Student: What is the target, and where does the binder sit on it?

Tutor: It is the toxin CcdB from Rhodobacterales. The site is a largely nonpolar patch of strands, bordered by loops with prolines, glycines and a few polar side chains.

Student: The target sequence is: MARFSLHDLPGGGRVVNLQSDFLDWADTRVVAPLVPVEQGPPPAKHLNPMITLDDGQFVLIVQSMAAVRASALGPAVGDLSDHHDAITRAVDMVFQGF

The starting binder is a nanobody: EVQLVESGGGLVQPGGSLRLSCAASGFTLSEYVNNWVRQAPGKGLEWIGTIYTKGAVYYNPSLKSLVTISRDNSKNTLYLQMNSLRAEDTATYYCAAHKLLSHPIADPDAGYWGQGTTVTVSS

The two are predicted to dock like this:
């Protein structure tokens, strides 16, 4: 699976792989959840980028990132690499604050 | 004293329909994200669909034409309507609930699972 791959988890939930392809040998992946924009709290500027998908608008909750087993992700159902700059900025906000 | 209890499983003929129920107690179901998931014999888990806190529903695209998820907040109950059932729909069906901003794989205390109800599609 590639960085920024989109997954619908077999146990429920929609997540984006944040992990660099440099670490593709690892059996874990760092992921963050996507939540439909109208179902959650107002997104924080820069921290929670808005992602438009075929089935609606979602917000990436990078502060809820977690490591999961790669085998638990199932096959990718999409790719968000065209959101590279927005997602990378959001990850920087979690760890750097700017 | 949190519980999710599925019901409505059983034997059904191919082409038939079935409605599964998932009654929640000890918490308000609509304050959580609710999922239906199934596991066929000898297979892994397969996500069916999700209803979010404000009522939006998302489905596994491969199952979307066969299933409908609804929630009755006055009864604190989640439903799965299944139509045109086939032998490959034989599985144990689970409901699950987790907090909106939690990742249920990373935090097992972020969610609750029912014990499952078995559906067998056979002539």
């Amino acid at each position: 699976m590639a960085r920024f791959s989109l997954h619908d988890l077999p146990g429920g939930g929609r997540v984006v792989n944040l992990q660099s392809d440099f670490l593709d040998w690892a059996d874990t992946r760092v992921v963050a959840p996507l939540v439909p924009v109208e179902q959650g709290p107002p997104p924080a500027k820069h921290l929670n980028p808005m992602i438009t998908l075929d089935d609606g608008q979602f917000v990436l909750i990078v502060q809820s990132m977690a490591a999961v087993r790669a085998s638990a992700l199932g096959p990718a159902v999409g790719d968000l690499s065209d959101h590279h700059d927005a997602i990378t900025r959001a990850v920087d906000m979690v760890f750097q604050g700017f | 004293e949190v519980q999710l209890v599925e019901s409505g499983g059983g034997l059904v003929q191919p082409g038939g329909s079935l409605r599964l129920s998932c009654a929640a107690s000890g918490f308000t179901l609509s304050e959580y994200v609710n999922n239906w998931v199934r596991q066929a014999p000898g297979k892994g888990l397969e996500w069916i669909g999700t209803i979010y806190t404000k009522g939006a529903v998302y489905y596994n695209p491969s199952l979307k034409s066969l299933v409908t998820i609804s929630r009755d907040n006055s009864k604190n109950t989640l439903y799965l309507q299944m139509n045109s059932l086939r032998a490959e729909d034989t599985a144990t069906y689970y409901c699950a609930a987790h907090k909106l901003l939690s990742h249920p794989i990373a935090d097992p205390d972020a969610g609750y699972w029912g014990q499952g109800t078995t559906v067998t599609v056979s002539s």

Numbering runs sequentially along each chain, with no antibody scheme. How do we judge a substitution?

Tutor: Each round is compared with the parent, the best design so far. Every structure and binding outcome is a computed prediction, not a measurement.

Student: True or false: changing Leu100 to Trp, in the binder's CDR3 loop, weakens binding.

Tutor: True, predicted binding is far weaker. Leu100 rests against target Val35, whereas the tryptophan variant has no reliable placement on the target. Its double ring is probably too bulky for that spot.

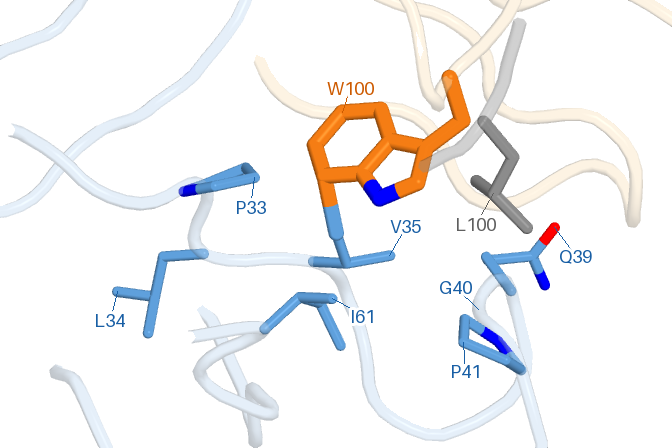
Binder Leu100 to Trp, with the old side chain gray, the new one orange, and target residues, including Val35, Gly40 and Pro41, blue. Dashes in these pictures mark polar contacts in a single prediction; some don't hold up in repeat predictions, and the text doesn't count them.

Student: Does His103 to Pro, also in CDR3, improve binding, or is it a liability?

Tutor: Neither; it is predicted to be about neutral, so the parent stays. His103 touches target Leu9, while proline touches target Pro33, and binder Leu45 loses its contact with target Pro10. The gains and losses may roughly cancel.

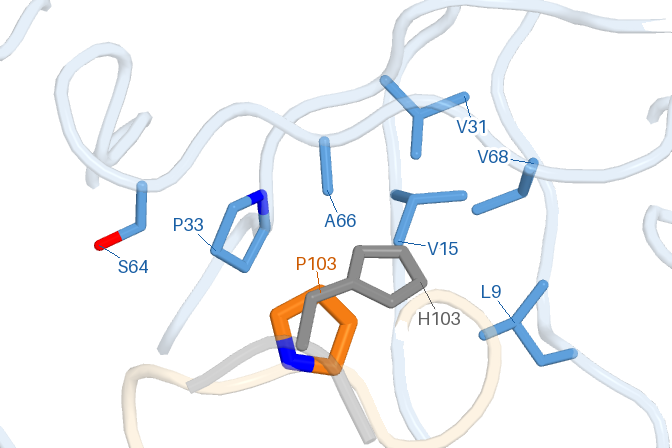
Binder His103 to Pro, with target Leu9, Val15 and Pro33.

Student: Could binder Leu100 to Phe cost some grip on the target?

Tutor: Yes, the modelled grip loosens sharply, and no dependable pose shows what replaces leucine's contact with target Val35. Phenylalanine is hydrophobic too, so its large, flat ring is the likely problem.

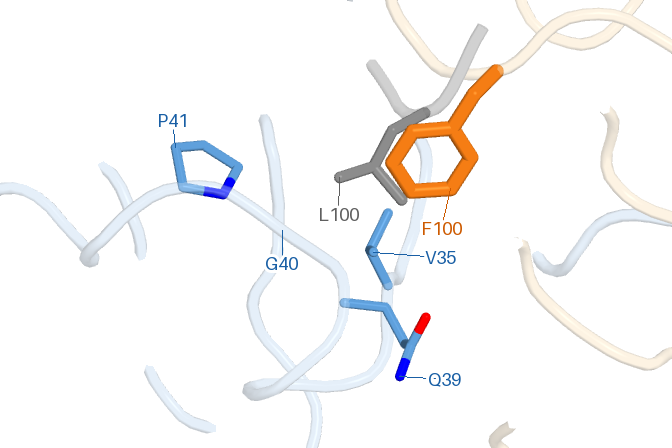
Binder Leu100 to Phe, with target Val35, Gln39, Gly40 and Pro41.

Student: Is Leu101 to Ile, next along CDR3, an upgrade over the parent?

Tutor: No, it is a predicted downgrade. Leu101 lies against target Pro41 and Ile61, and its backbone hydrogen-bonds to target Ser64. The variant's contacts are uncertain. Isoleucine is the same size but branches closer to the backbone, which suggests that shape matters here.

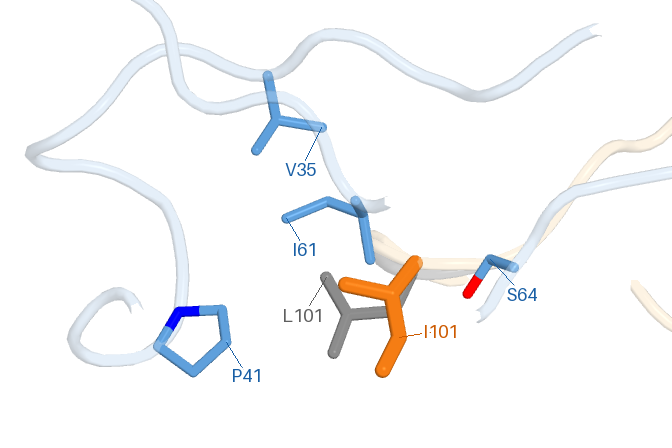
Binder Leu101 to Ile, with target Pro41, Ile61 and Ser64.

Student: Assume Tyr58 to Met is introduced in the binder's CDR2. Is binding predicted to drop?

Tutor: Yes, it is predicted to drop. Tyr58 packs against target Pro36, Asp55 and Phe58, and the methionine variant cannot be placed with confidence. A flexible chain may be a poor stand-in for a flat ring against proline and phenylalanine.

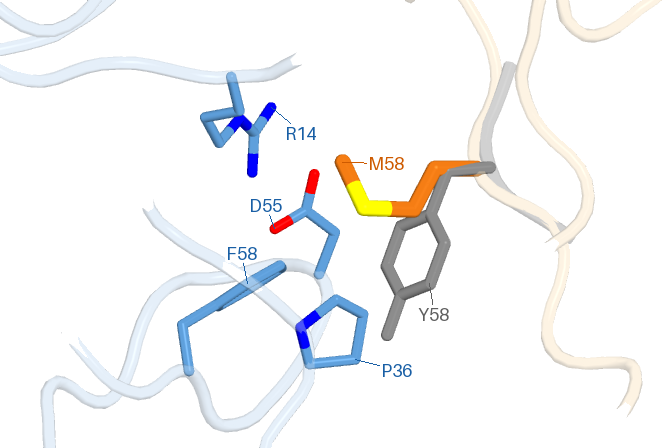
Binder Tyr58 to Met, with target Pro36, Asp55 and Phe58.

Student: In what direction, if any, does Ala56 to Val in CDR2 move binding?

Tutor: Steeply downward, in the prediction. Ala56 sits against target Gln39, and valine leaves the docking unresolved. There may be little room beside that target loop for anything beyond a methyl group.

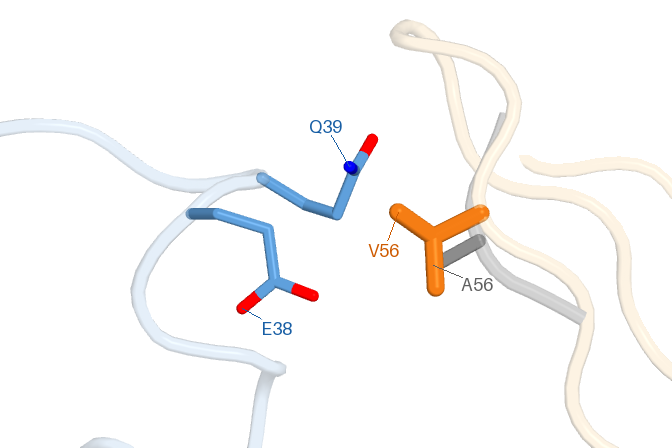
Binder Ala56 to Val, with target Glu38 and Gln39.

Student: True or false: Tyr52 to Ser, also in CDR2, makes a weaker binder.

Tutor: True, it is expected to be much weaker. Tyr52 covers target Pro36 and Gln39, while serine yields no trustworthy complex. Serine keeps a hydroxyl but is presumably too short to supply that packing.

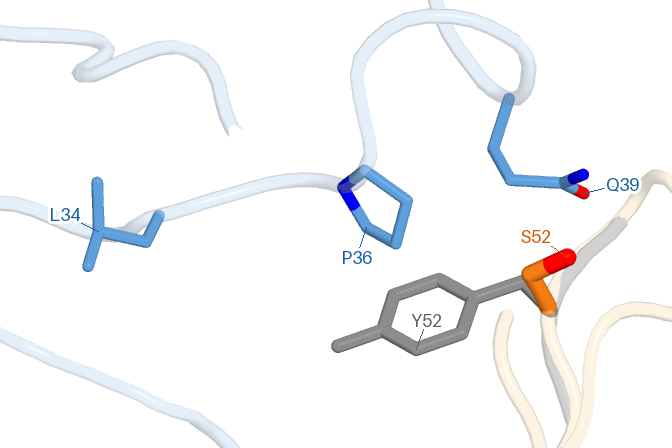
Binder Tyr52 to Ser, laid onto the parent's pose, with target Leu34, Pro36 and Gln39.

Student: Does binder Ala56 to Thr help binding, or is it a liability?

Tutor: It is a severe predicted liability. Threonine could in principle hydrogen-bond to target Gln39, which alanine simply touches, but no credible pose supports that. It branches like valine, so crowding plausibly explains both results.

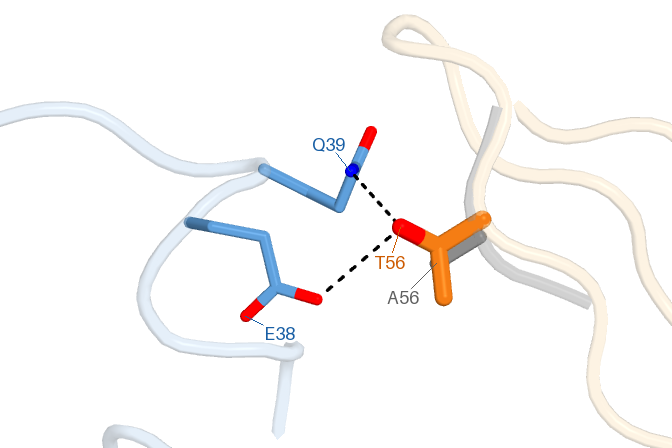
Binder Ala56 to Thr, with target Glu38 and Gln39.

Student: Could binder Tyr58 to Ala loosen the grip?

Tutor: Yes, the computed grip loosens greatly. The variant's placement is uncertain, but a methyl group can hardly span target Pro36, Asp55 and Phe58 as tyrosine does. Methionine's smaller penalty suggests that bulk partly makes up for the ring.

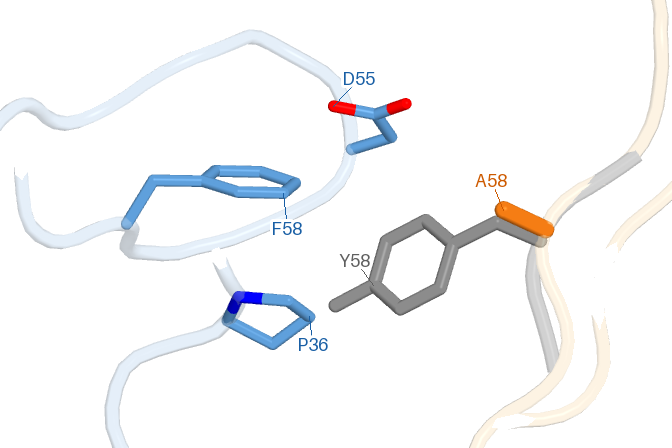
Binder Tyr58 to Ala, with target Pro36, Asp55 and Phe58.

Student: Is binder Tyr52 to Asn an upgrade over the parent?

Tutor: No, it is a large predicted downgrade, with no settled binding arrangement. An amide might seem a good partner for target Gln39, but it probably cannot replace the broad surface that tyrosine presents to that residue and target Pro36.

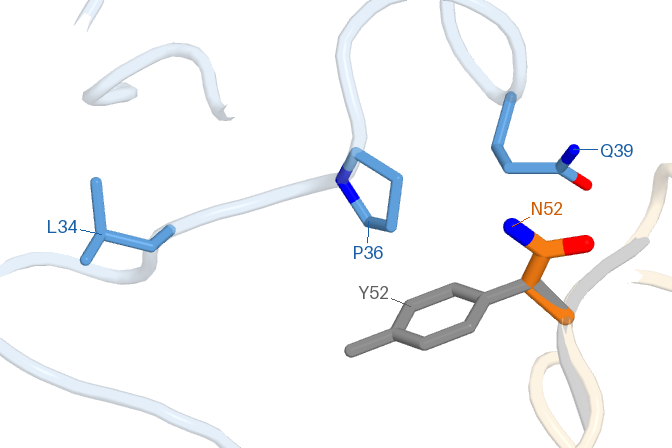
Binder Tyr52 to Asn, laid onto the parent's pose, with target Leu34, Pro36 and Gln39.

Student: Suppose the substitution is binder Tyr52 to Gln. Is binding predicted to fall?

Tutor: Yes, it is predicted to fall a long way. Glutamine is longer than asparagine, yet it too gives no convincing fit. Extra reach alone apparently does not restore the packing on target Pro36 and Gln39.

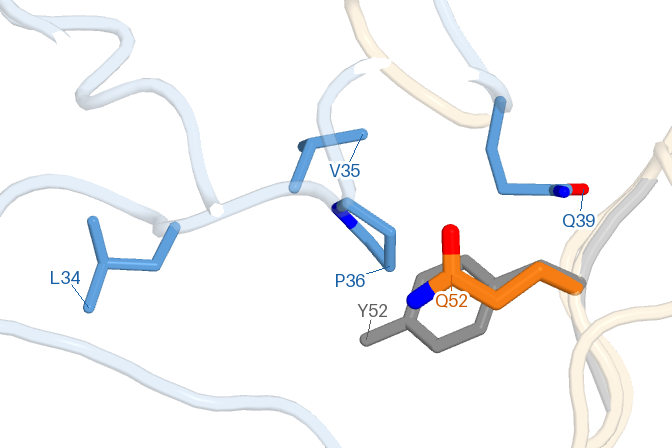
Binder Tyr52 to Gln, laid onto the parent's pose, with target Val35, Pro36 and Gln39.

Student: Which way, if any, does binder Leu100 to Ser move binding?

Tutor: Far downward, by prediction. The new contacts cannot be read reliably, but a small polar side chain is probably a poor match for target Val35. Leucine's nonpolar contact there seems to matter.

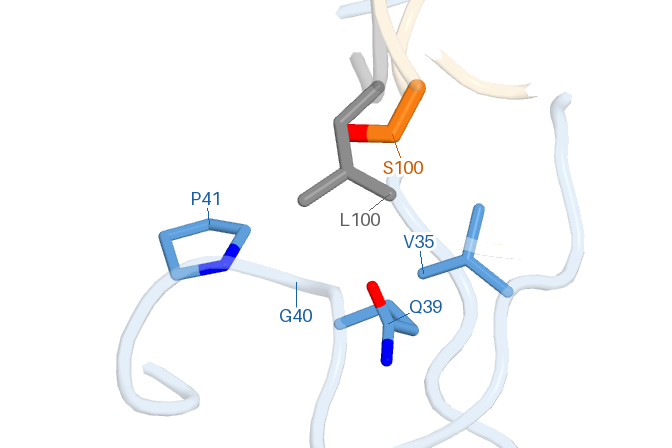
Binder Leu100 to Ser, with target Val35, Gln39, Gly40 and Pro41.

Student: True or false: binder Leu100 to Gly weakens the hold on the target.

Tutor: True, the modelled hold is far weaker, and the pose is in doubt. Glycine has no side chain to offer target Val35, and it may also make CDR3 floppier.

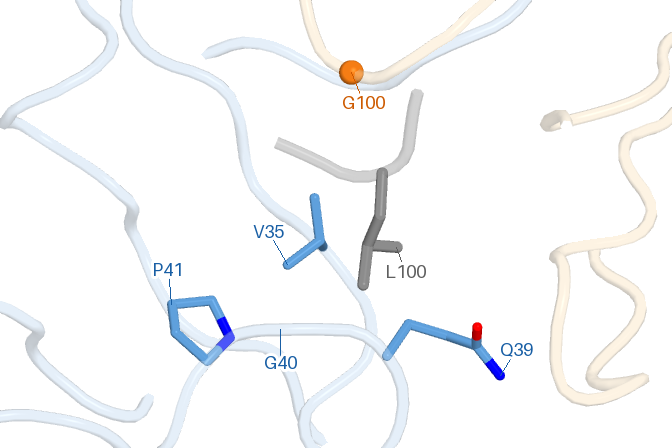
Binder Leu100 to Gly, with target Val35, Gln39, Gly40 and Pro41.

Student: Does Ile105 to Ala in CDR3 improve binding, or is it a liability?

Tutor: It improves predicted binding, and this variant becomes the parent. Ile105 packs against target Leu9, Val68 and Ala72, which alanine only grazes. Elsewhere, though, binder His103 gains contacts with target Ala32 and Pro33, and the backbone of binder Thr53 gains a hydrogen bond to target Gln39. Trimming one side chain may let the surrounding loops settle more snugly.

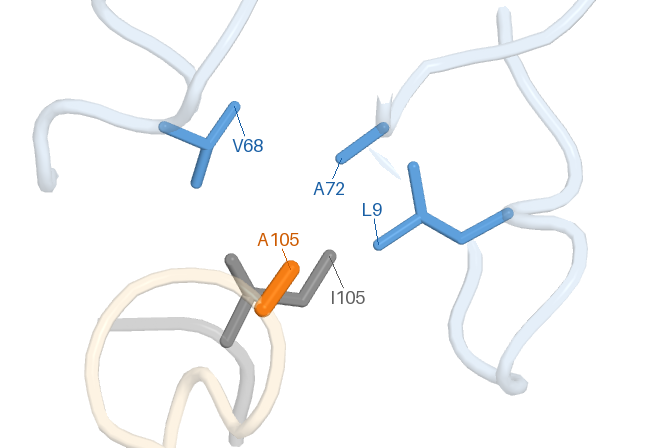
Binder Ile105 to Ala, with target Leu9, Val68 and Ala72.

Student: Could binder Tyr52 to Met cost this parent some of its grip?

Tutor: Yes, the predicted grip loosens drastically. Tyrosine's contacts with target Pro36 and Gln39 give way to an uncertain placement. Methionine is sizeable and nonpolar, yet it fails as the polar replacements do, which suggests that the aromatic ring itself matters.

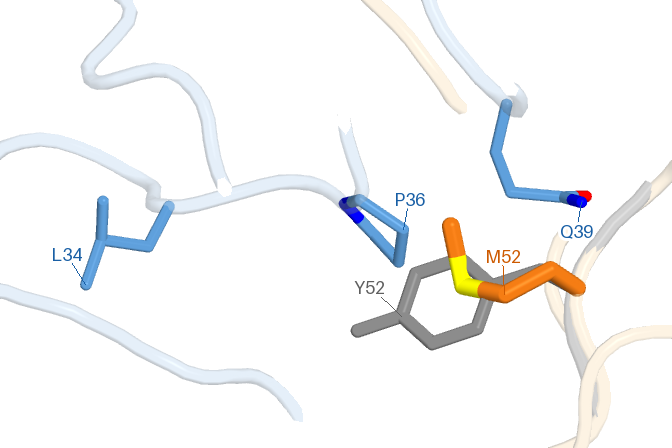
Binder Tyr52 to Met, laid onto the parent's pose, with target Leu34, Pro36 and Gln39.

Student: Is binder Ala105 to Met an upgrade over the parent?

Tutor: No, it is a computed downgrade, so alanine stays. Methionine presses on target Val68 and Ala72, where alanine makes only glancing contact, so the contacts alone do not explain the loss. As with isoleucine, bulk here may hinder the fit of the rest of the loop.

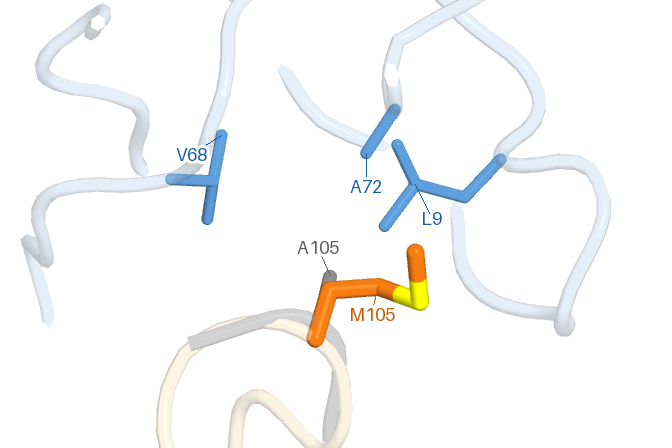
Binder Ala105 to Met, with target Leu9, Val68 and Ala72.

Student: Assume binder Leu100 to Val is introduced. Is binding predicted to drop?

Tutor: No, it is predicted to rise, and Val100 joins Ala105 in the parent. Valine keeps leucine's contact with target Val35 and adds target Gly40. Binder Leu101 regains contact with target Pro41, and binder Thr53 now hydrogen-bonds to the backbone of target Gln39 instead of using its own backbone. A compact nonpolar side chain seems to let this target loop nestle closer.

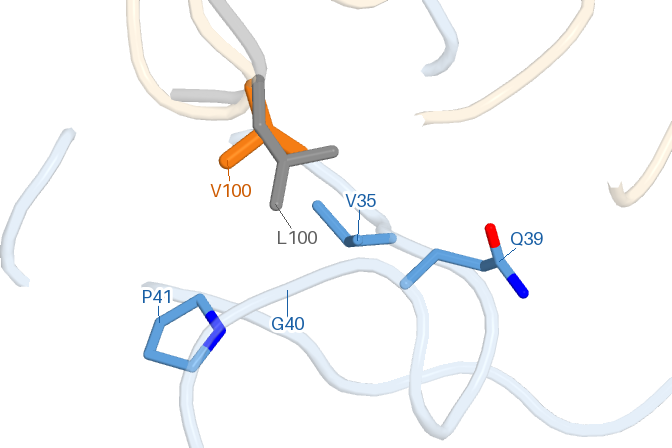
Binder Leu100 to Val, with target Val35, Gln39, Gly40 and Pro41.

Student: In what direction, if any, does binder His103 to Ile move binding?

Tutor: Upward, in the prediction, so this substitution is kept too. In the parent, His103 touches target Ala32, Pro33 and Ala66 and hydrogen-bonds to the backbone of target Ser64. Isoleucine gives up that bond and the Ala66 contact, but keeps the other two and adds target Val15 and Val31. Binder Trp47 also loses touch with target Gly12. Better nonpolar packing against the strands probably outweighs those losses.

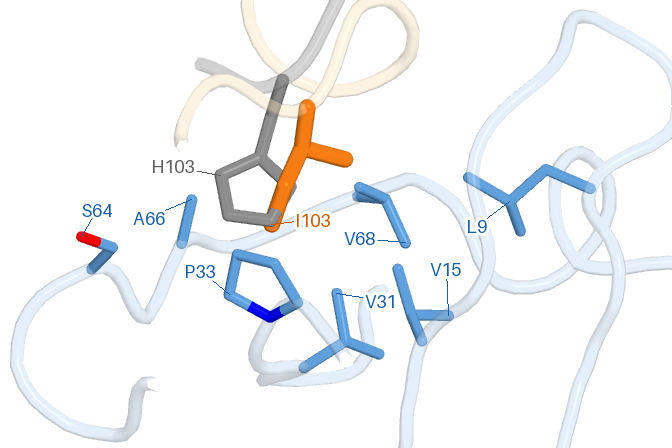
Binder His103 to Ile, with target Val15, Val31, Pro33, Ser64 and Ala66.

Student: Which design ranks best overall?

Tutor: The one combining Ile105 to Ala, Leu100 to Val and His103 to Ile. It is predicted to bind far better than the start, with a confidently modelled interface.

Its sequence is: EVQLVESGGGLVQPGGSLRLSCAASGFTLSEYVNNWVRQAPGKGLEWIGTIYTKGAVYYNPSLKSLVTISRDNSKNTLYLQMNSLRAEDTATYYCAAHKVLSIPAADPDAGYWGQGTTVTVSS

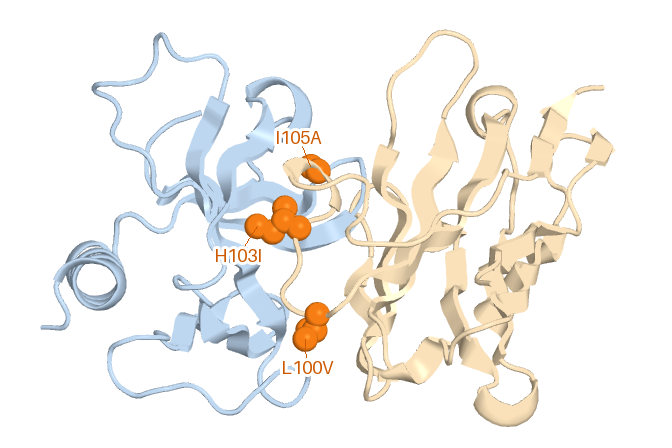
The whole final complex, with the target pale blue, the binder pale orange, and binder Val100, Ile103 and Ala105 as orange spheres.

Student: So what does this target want from a binder?

Tutor: In CDR2, the predictions favor Tyr52 over target Pro36 and Gln39, Tyr58 against target Pro36, Asp55 and Phe58, and a small Ala56 beside target Gln39. Binder Thr53 and Lys54 add hydrogen bonds to the target's Glu38 and Gln39 loop. Framework residues Val37, Leu45, Trp47 and Trp113 meet the target around Pro10 and Gly11, though no round tests them.

In CDR3, they favor modest aliphatic side chains: Val100 on target Val35 and Gly40, Leu101 on target Pro41 and Ile61, Ile103 on the nonpolar strands, and a small Ala105 by target Val68.

They argue against giving up either tyrosine ring, against branching next to the backbone at binder positions 56 and 101, against aromatic rings, serine or glycine at 100, and against bulk at 105.